# Fitting helices against the sheet of a bacterial sensory transduction regulator

The site on this bacterial sensory transduction regulator posed a problem of mixed chemistry. It was built mostly from β-strands, with aromatic and aliphatic side chains lying among charged ones. A binder had to cover the oily groups without stranding a charge or hydrogen-bonding group away from water. All structures and binding effects described here were predicted by a model, and none was tested at the bench.

Target sequence: MDKNEVLEKLEVLGFDIEEVPDFGYIFKFEGLTLLYMPDDDEDFLRFAAPNVFDVTDENRAFVLEVVNETNLTIKYSKVCAYGEQVWVFYEYRMFGGELEDIIEHSLYLLRATVALFHRKVEGSDIEVNENYDEKGEES

Starting minibinder, 92 residues: DDDDDDDDDFDKKLLILQLASKLFKILKEEGVDLRDVDLGDNPEDMEKLDSIIKKVVKKAKKDSSFFKNGDAEDLYDALKNTFFTILELKER

Modelled complex:
Amino acid sequence: MDKNEVLEKLEVLGFDIEEVPDFGYIFKFEGLTLLYMPDDDEDFLRFAAPNVFDVTDENRAFVLEVVNETNLTIKYSKVCAYGEQVWVFYEYRMFGGELEDIIEHSLYLLRATVALFHRKVEGSDIEVNENYDEKGEES
Amino acid sequence: DDDDDDDDDFDKKLLILQLASKLFKILKEEGVDLRDVDLGDNPEDMEKLDSIIKKVVKKAKKDSSFFKNGDAEDLYDALKNTFFTILELKER
């Protein structure tokens, strides 16, 4: 996919885009910070929500469980834990279709995926588990 | 008309990503093999990386009115964590 065509469509959609040299292009979408990441494979369109959650040694096992549960639930997007951060990606192979429609769907699916991940991570009470120390129990 | 708290998150992520881009450029210019950094196999290389990160953070705080009152420790941690995340992304 020609990155200039994608950037033009994003600007027509009303986004204020800032370049991050060599990484991509960052913009706001409905309360999210999103990143357009041109792929080396020009057939692919790739967007990301960078750093939507912090991973620590204490929460890593739990966060990975939530990442897996979210990925089992959602289609198109993928939630990834990289080092000490959670990122969400939307990747789409262009087979035709309307670029504007695909861009809009990718952005809304990213928002839905981030919201679902946050709901699962908060509904699991991860801070409560860290404070809830039943040291005599299973561990 | 500027009560957009979302702008703070965007501005911080933009700055952090821009600084990470600079950090990768500096390491390339100094001939550092990013695979050696990713493996974390030499304490001296990790100390060199840490020194470079601190210099980048110090310059960013000096050059940016956005961070004139910013917490230096938070920026250092954010940049370091983001750098290693992107390093893992680039290995894919």
């Amino acid at each position: 996919m020609d990155k200039n065509e994608v950037l033009e469509k994003l600007e027509v959609l009303g986004f204020d885009i800032e370049e991050v040299p060599d990484f991509g292009y960052i913009f706001k979408f409905e309360g999210l910070t999103l990143l357009y990441m041109p792929d080396d494979d020009e057939d692919f369109l790739r967007f990301a929500a960078p750093n939507v959650f912090d991973v620590t040694d204490e929460n890593r096992a739990f966060v990975l469980e939530v990442v897996n549960e979210t990925n089992l639930t959602i289609k198109y997007s993928k939630v990834c834990a990289y080092g000490e951060q959670v990122w969400v990606f939307y990747e789409y192979r262009m087979f035709g279709g309307e670029l504007e429609d695909i861009i809009e769907h990718s952005l809304y699916l990213l928002r839905a995926t981030v919201a679902l991940f946050h709901r699962k991570v908060e509904g699991s009470d991860i801070e409560v588990n860290e404070n809830y120390d039943e040291k005599g129990e299973e561990s | 008309d500027d009560d957009d708290d979302d702008d703070d998150d965007f501005d911080k992520k933009l700055l952090i990503l821009q600084l990470a881009s600079k950090l990768f450029k500096i390491l390339k210019e100094e001939g550092v093999d990013l695979r050696d950094v990713d493996l974390g196999d030499n304490p001296e290389d990790m100390e060199k990386l840490d020194s470079i990160i601190k210099k980048v953070v110090k310059k960013a705080k000096k050059d940016s009115s956005f961070f004139k009152n910013g917490d230096a420790e938070d920026l250092y941690d954010a940049l370091k964590n983001t750098f290693f995340t992107i390093l893992e992304l680039k290995e894919r």

The binder began with two helices against the site. Helix 1 ran from the target's K28 and T33 across I26 and V20 to F23, while helix 4 lay on the target's Y82, W87 and F89. Mutations always refer to the binder, and each mutant was compared with the baseline, the best design up to that point.

## The two contact helices

The mutant K13T, L17N, I86V scored far below the starting design. Binder K13 had hydrogen-bonded to the backbone of target P50 and N51, L17 had packed on target V20, and I86 on target F23. The model could not place the mutant reliably. Threonine plausibly lacked lysine's reach, and asparagine made a hydrophobic contact polar.

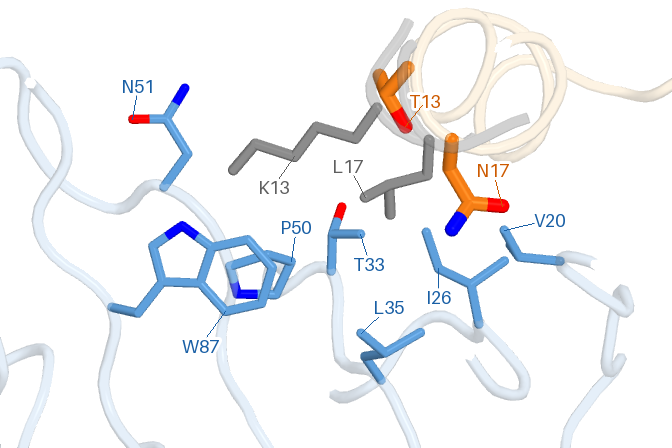
L17N and K13T overlaid on the baseline pose near target V20, T33, P50 and N51, with old side chains gray, new ones orange and target residues blue. The close-ups each come from a single predicted structure, whose polar contacts are dashed; the text goes by what most predictions agree on, which may be fewer bonds.

A78S, N81Q and I86V were favored by the calculation and became the baseline. Binder N81 had rested on target E84, whereas the longer glutamine hydrogen-bonded to the backbone of target Y82 and packed on G83 and Q85. Binder V86 kept target F23 and added W87, while S78 still only grazed target Q85. Since I86V appeared in both mutants, it probably did not cause the earlier loss by itself.

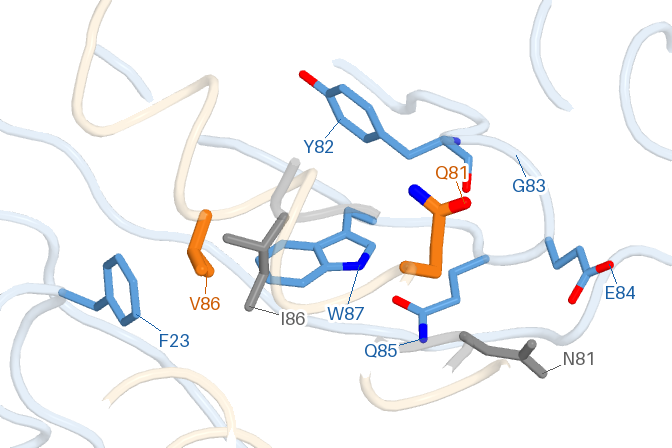
N81Q and I86V beside target F23, Y82, G83, Q85 and W87.

For A20G, L87V and L89H, the predicted effect was strongly negative. Binder A20 had packed on target F23, L87 had brushed it, and L89 had covered target M37 and F89. None of the replacements held a steady contact, and the binder shifted, losing hydrogen bonds from D9 and K13. Glycine may have loosened helix 1, and histidine may have been too polar for its patch.

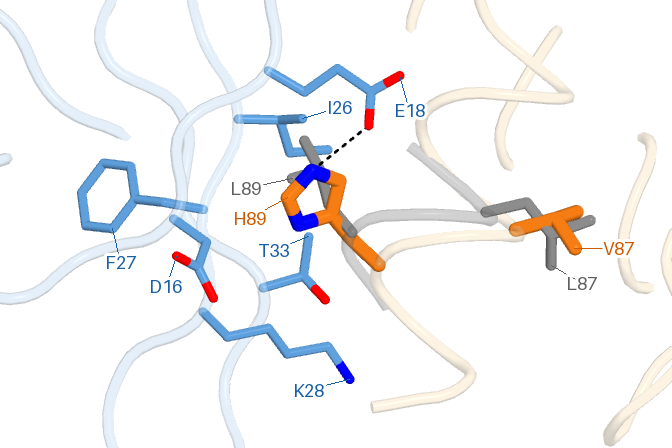
L89H and L87V, with the old binder overlaid on the new pose and target E18, I26, F27, K28 and T33 drawn.

## Helix 1 along the target's strands

F10W, L17V and T82R were heavily disfavored. Binder F10 had lain against target I26, F27, K28 and T33, L17 against target V20, and T82 had hydrogen-bonded to target Q85. No dependable complex emerged. Tryptophan and arginine may have crowded their sites, while the shorter valine may have fallen short of the target.

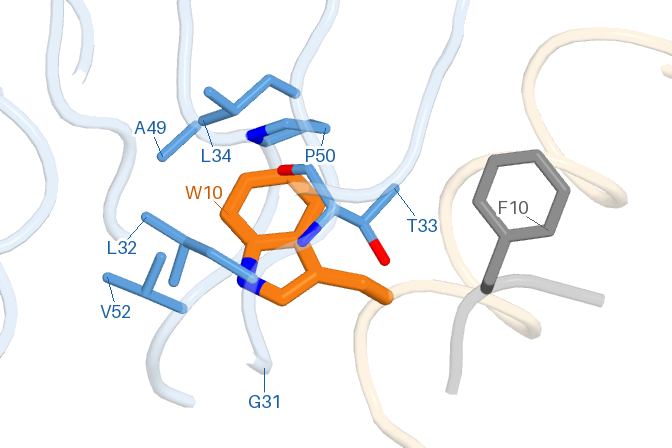
F10W overlaid on the baseline pose near target G31, L32, T33 and P50.

The combination D1R, L17K, Q18N also scored far below the baseline, leaving the binding mode unresolved. Binder D1 had made no lasting contact, and Q18 had only skimmed target V20. The likeliest culprit was therefore L17K, which put a charge where leucine had covered that valine.

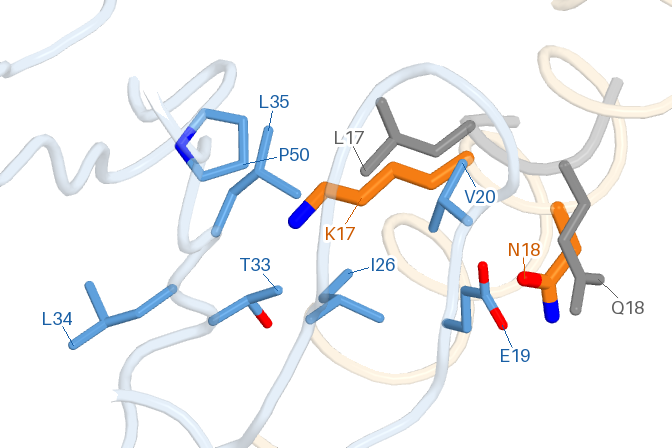
L17K and Q18N overlaid on the baseline pose near target E19, V20, I26 and L35.

With D1Q, F10L and Q18R, the predicted effect was sharply negative and the binder's position uncertain. Of the replaced residues, only F10 had packed substantially on the target. Leucine kept its hydrophobicity but not its flat ring, suggesting that shape mattered here, although the new arginine could also have contributed.

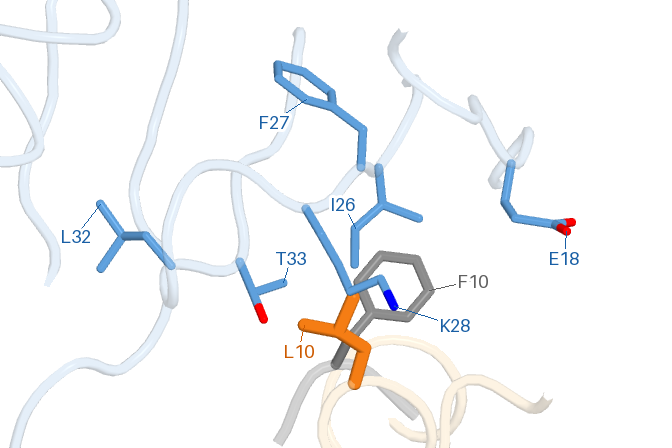
F10L overlaid on the baseline pose among target I26, F27, K28 and T33.

The calculation strongly disfavored D6T, D9N and K13D. Binder D13 hydrogen-bonded to target T33, but lost the bonds that lysine had made to the backbone of target P50 and N51. Binder N9 gave up aspartate's bond to T33, and position 6 stayed marginal. A short carboxylate probably could not replace a long side chain able to donate hydrogen bonds to backbone carbonyls.

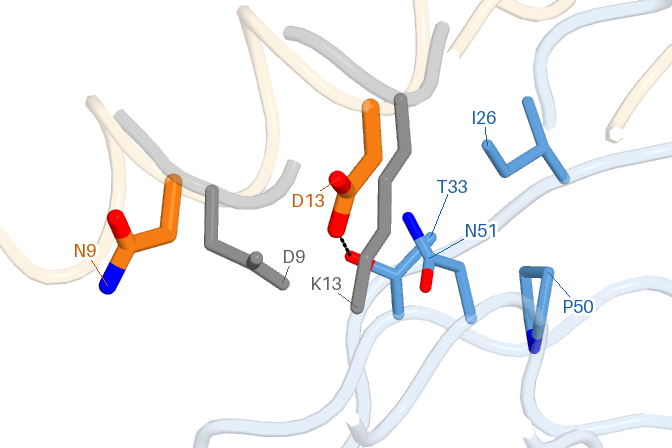
K13D and D9N near target I26, T33, P50 and N51.

## The aromatic patch and the neighboring strand

A20F, Q81W and E88W scored about level with the baseline, which was retained. Binder F20 packed on target F23 as alanine had, and W88 reached target C80, Y82 and F89, where glutamate had made little contact. However, W81 lost glutamine's bond to the target backbone, and binder S21 and F24 stopped packing on F23. The gains and losses may have canceled.

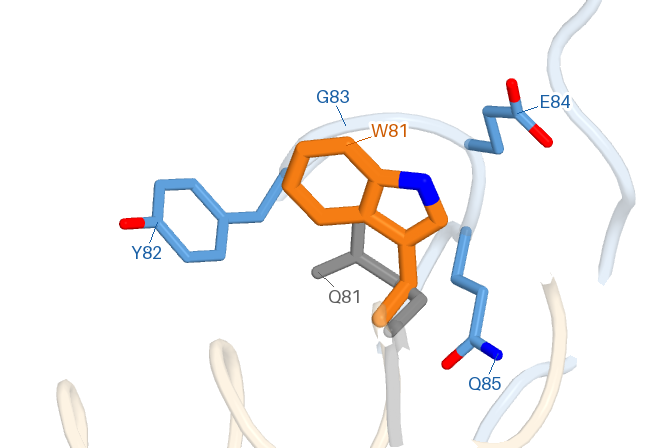
Q81W beside target Y82, G83, E84 and Q85.

L14A, L17A and R92L had a large negative predicted effect, and no convincing pose was found. The binder's leucines had covered target E18, I26 and V20, and R92 had formed a salt bridge with target E91, though near the like charge of target K78. The alanines presumably left a gap beneath helix 1, and leucine could not maintain the ion pair.

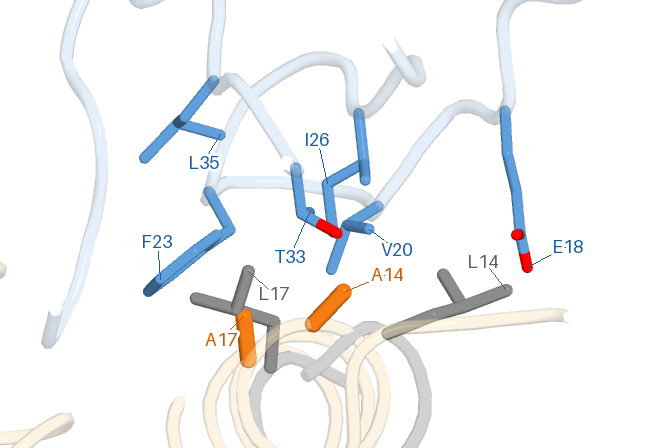
L14A and L17A facing target E18, V20, I26 and L35.

Q18L, F83L and E88A scored above the baseline and were carried forward. Binder L18 packed on target V20, which glutamine had hardly reached. Binder L83 kept phenylalanine's contact with target F23, and A88 settled against target Y82, which glutamate had only brushed. Nonpolar groups plausibly suited these edges better than polar ones, though no single mutation could be credited.

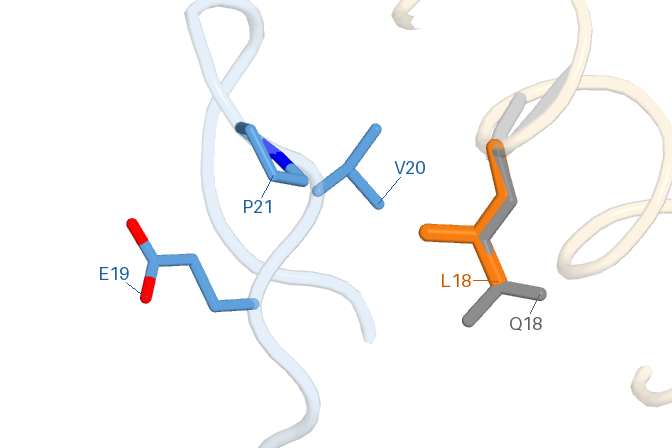
Q18L beside target E19, V20 and P21.

The calculation placed L18P, A20S and V86A far below the new baseline, without a trustworthy pose. The replaced residues had packed on target V20, F23, and F23 with W87, respectively. Proline probably disrupted helix 1, since it cannot donate a backbone hydrogen bond, while serine added polarity and alanine removed packing volume.

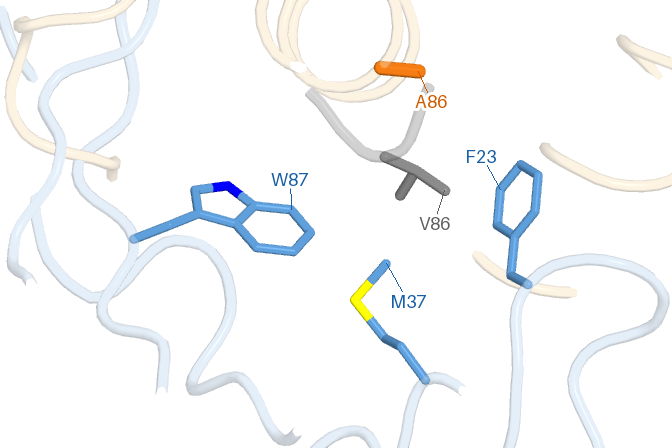
V86A overlaid on the baseline pose near target F23, M37 and W87.

A20I, V86Q and L89N were strongly disfavored and gave no well-defined complex. Binder A20 had touched target F23, while V86 and L89 had together covered target F23, M37, W87 and F89. Amides buried there would likely shed water without finding partners. Simple bulk at position 20 was a weaker explanation, because phenylalanine had been accommodated.

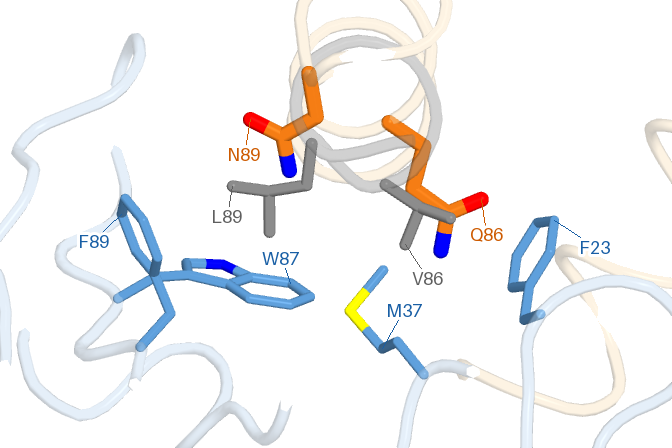
L89N and V86Q overlaid on the baseline pose near target F23, M37, W87 and F89.

For L14K, L89V and K90Q, the predicted effect was positive, and the mutant became the baseline. Binder K14 packed on target E18 and I26 like leucine, but added a salt bridge to E18. Binder V89 left target W87 but kept M37, F89 and a backbone hydrogen bond to R46. Binder Q90 preserved lysine's bond to the backbone of target D22 without placing a positive charge near R46. Better charge matching may have helped, although binder R92 now approached R46.

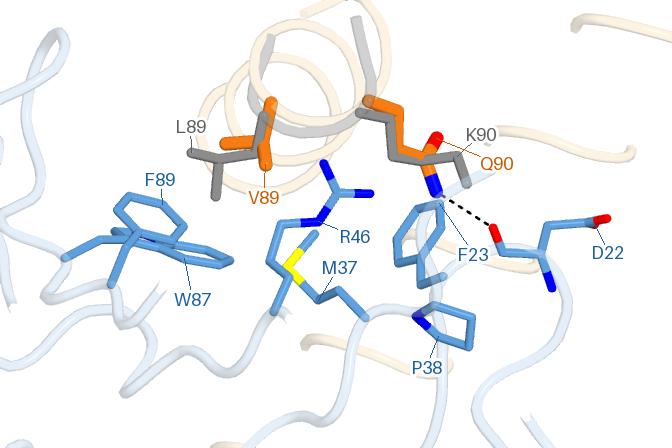
L89V and K90Q among target D22, M37, R46, W87 and F89.

## The length of helix 1 and the face of helix 4

K13R, L17Q and L18M scored far below that baseline, and the model settled on no reliable arrangement. Binder K13 had bonded to the backbone of target N51, and both leucines had packed on target V20. Arginine kept the charge and methionine the hydrophobicity, so the polar glutamine was the most suspect change.

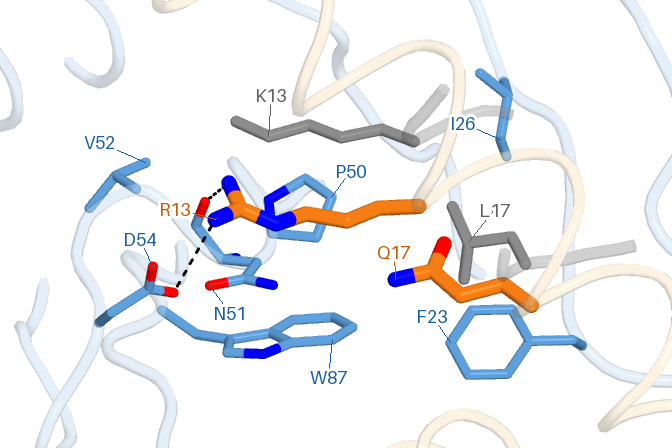
L17Q and K13R near target F23, I26, P50 and N51.

D9E, L39G and E47R had essentially no predicted effect, and the baseline stood. Binder position 9 only grazed target T33 with either acid. Positions 39 and 47, in helices 2 and 3, had no persistent target contact before or after, which fitted the unchanged result.

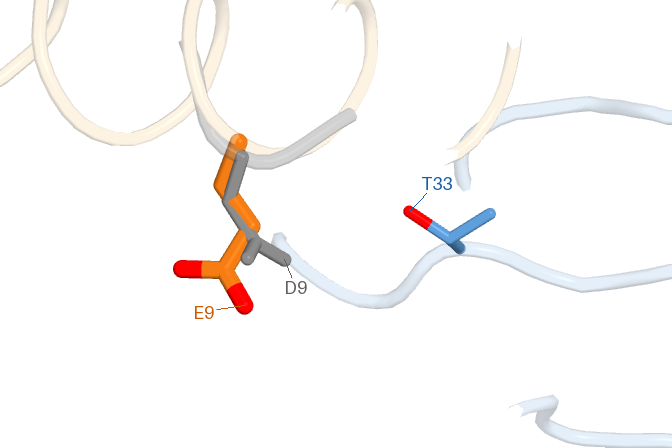
D9E beside target T33.

The predicted effect of D6E, L17F and L18W was strongly negative, with no credible pose. Binder D6 had rested on target G31, and the leucines on target V20. The rings were hydrophobic but may have been too large to share that small valine. Every replacement of L17 had thus accompanied a large loss, although none was made alone.

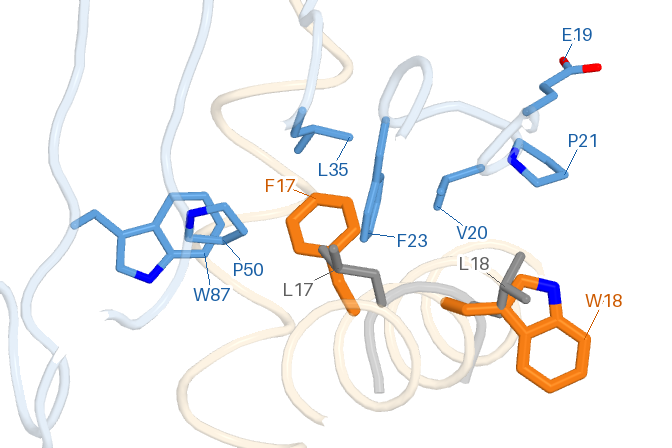
L17F and L18W overlaid on the baseline pose near target V20, P21, F23 and L35.

F10Y, T85Y and V89Y scored below the baseline. Binder Y10 kept phenylalanine's packing and hydrogen-bonded to target E18. Binder Y85 went beyond threonine's contacts with target Y82 and W87 to bond with the target backbone, and Y89 added a bond to target E91. Meanwhile, binder S78, Q81 and T82 lost their hydrogen bonds to target Y82 and Q85. The larger rings may have displaced helix 4, costing more than their new contacts supplied.

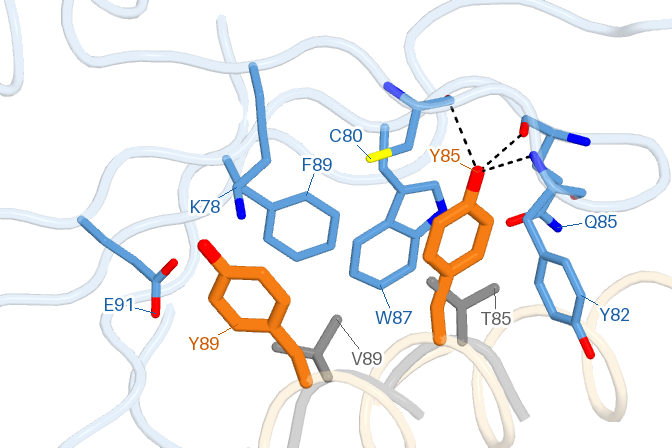
T85Y and V89Y among target C80, Y82, Q85, W87, F89 and E91.

## The whole interface

The best design carried L14K, Q18L, A78S, N81Q, F83L, I86V, E88A, L89V and K90Q. It scored far above the start, and its interface was modelled with confidence.

Final sequence: DDDDDDDDDFDKKKLILLLASKLFKILKEEGVDLRDVDLGDNPEDMEKLDSIIKKVVKKAKKDSSFFKNGDAEDLYDSLKQTLFTVLAVQER

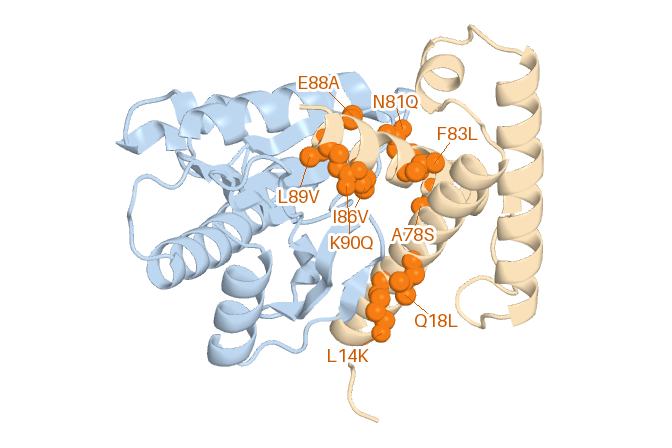
The final complex, with the target pale blue, the binder pale orange and side chains that differ from the start as orange spheres.

Because mutations came in groups, the preferences at individual positions remained inferences. On helix 1, the predictions favored phenylalanine at 10 against target I26, F27, K28 and T33, and leucines at 17 and 18 over target V20. Lysine suited position 13, where it reached the backbone of target N51, and position 14, where it combined packing with a salt bridge to target E18. Binder D7 paired with target K28, while A20, S21 and F24 lay against target F23.

On helix 4, the predictions favored compact side chains over the aromatic patch: threonine at 85, valines at 86 and 89, and alanine at 88, with leucine at 83 on target F23. Neutral polar residues at 78, 81, 82 and 90 supplied the surrounding hydrogen bonds, mostly to the target's backbone.

The changes to avoid, by the same calculations, were replacing binder F10, K13 or L17, putting polar side chains at 86 or 89, and introducing glycine or proline into helix 1. Extra aromatic bulk brought no predicted gain, and the designs that carried it lost existing contacts or a defined pose.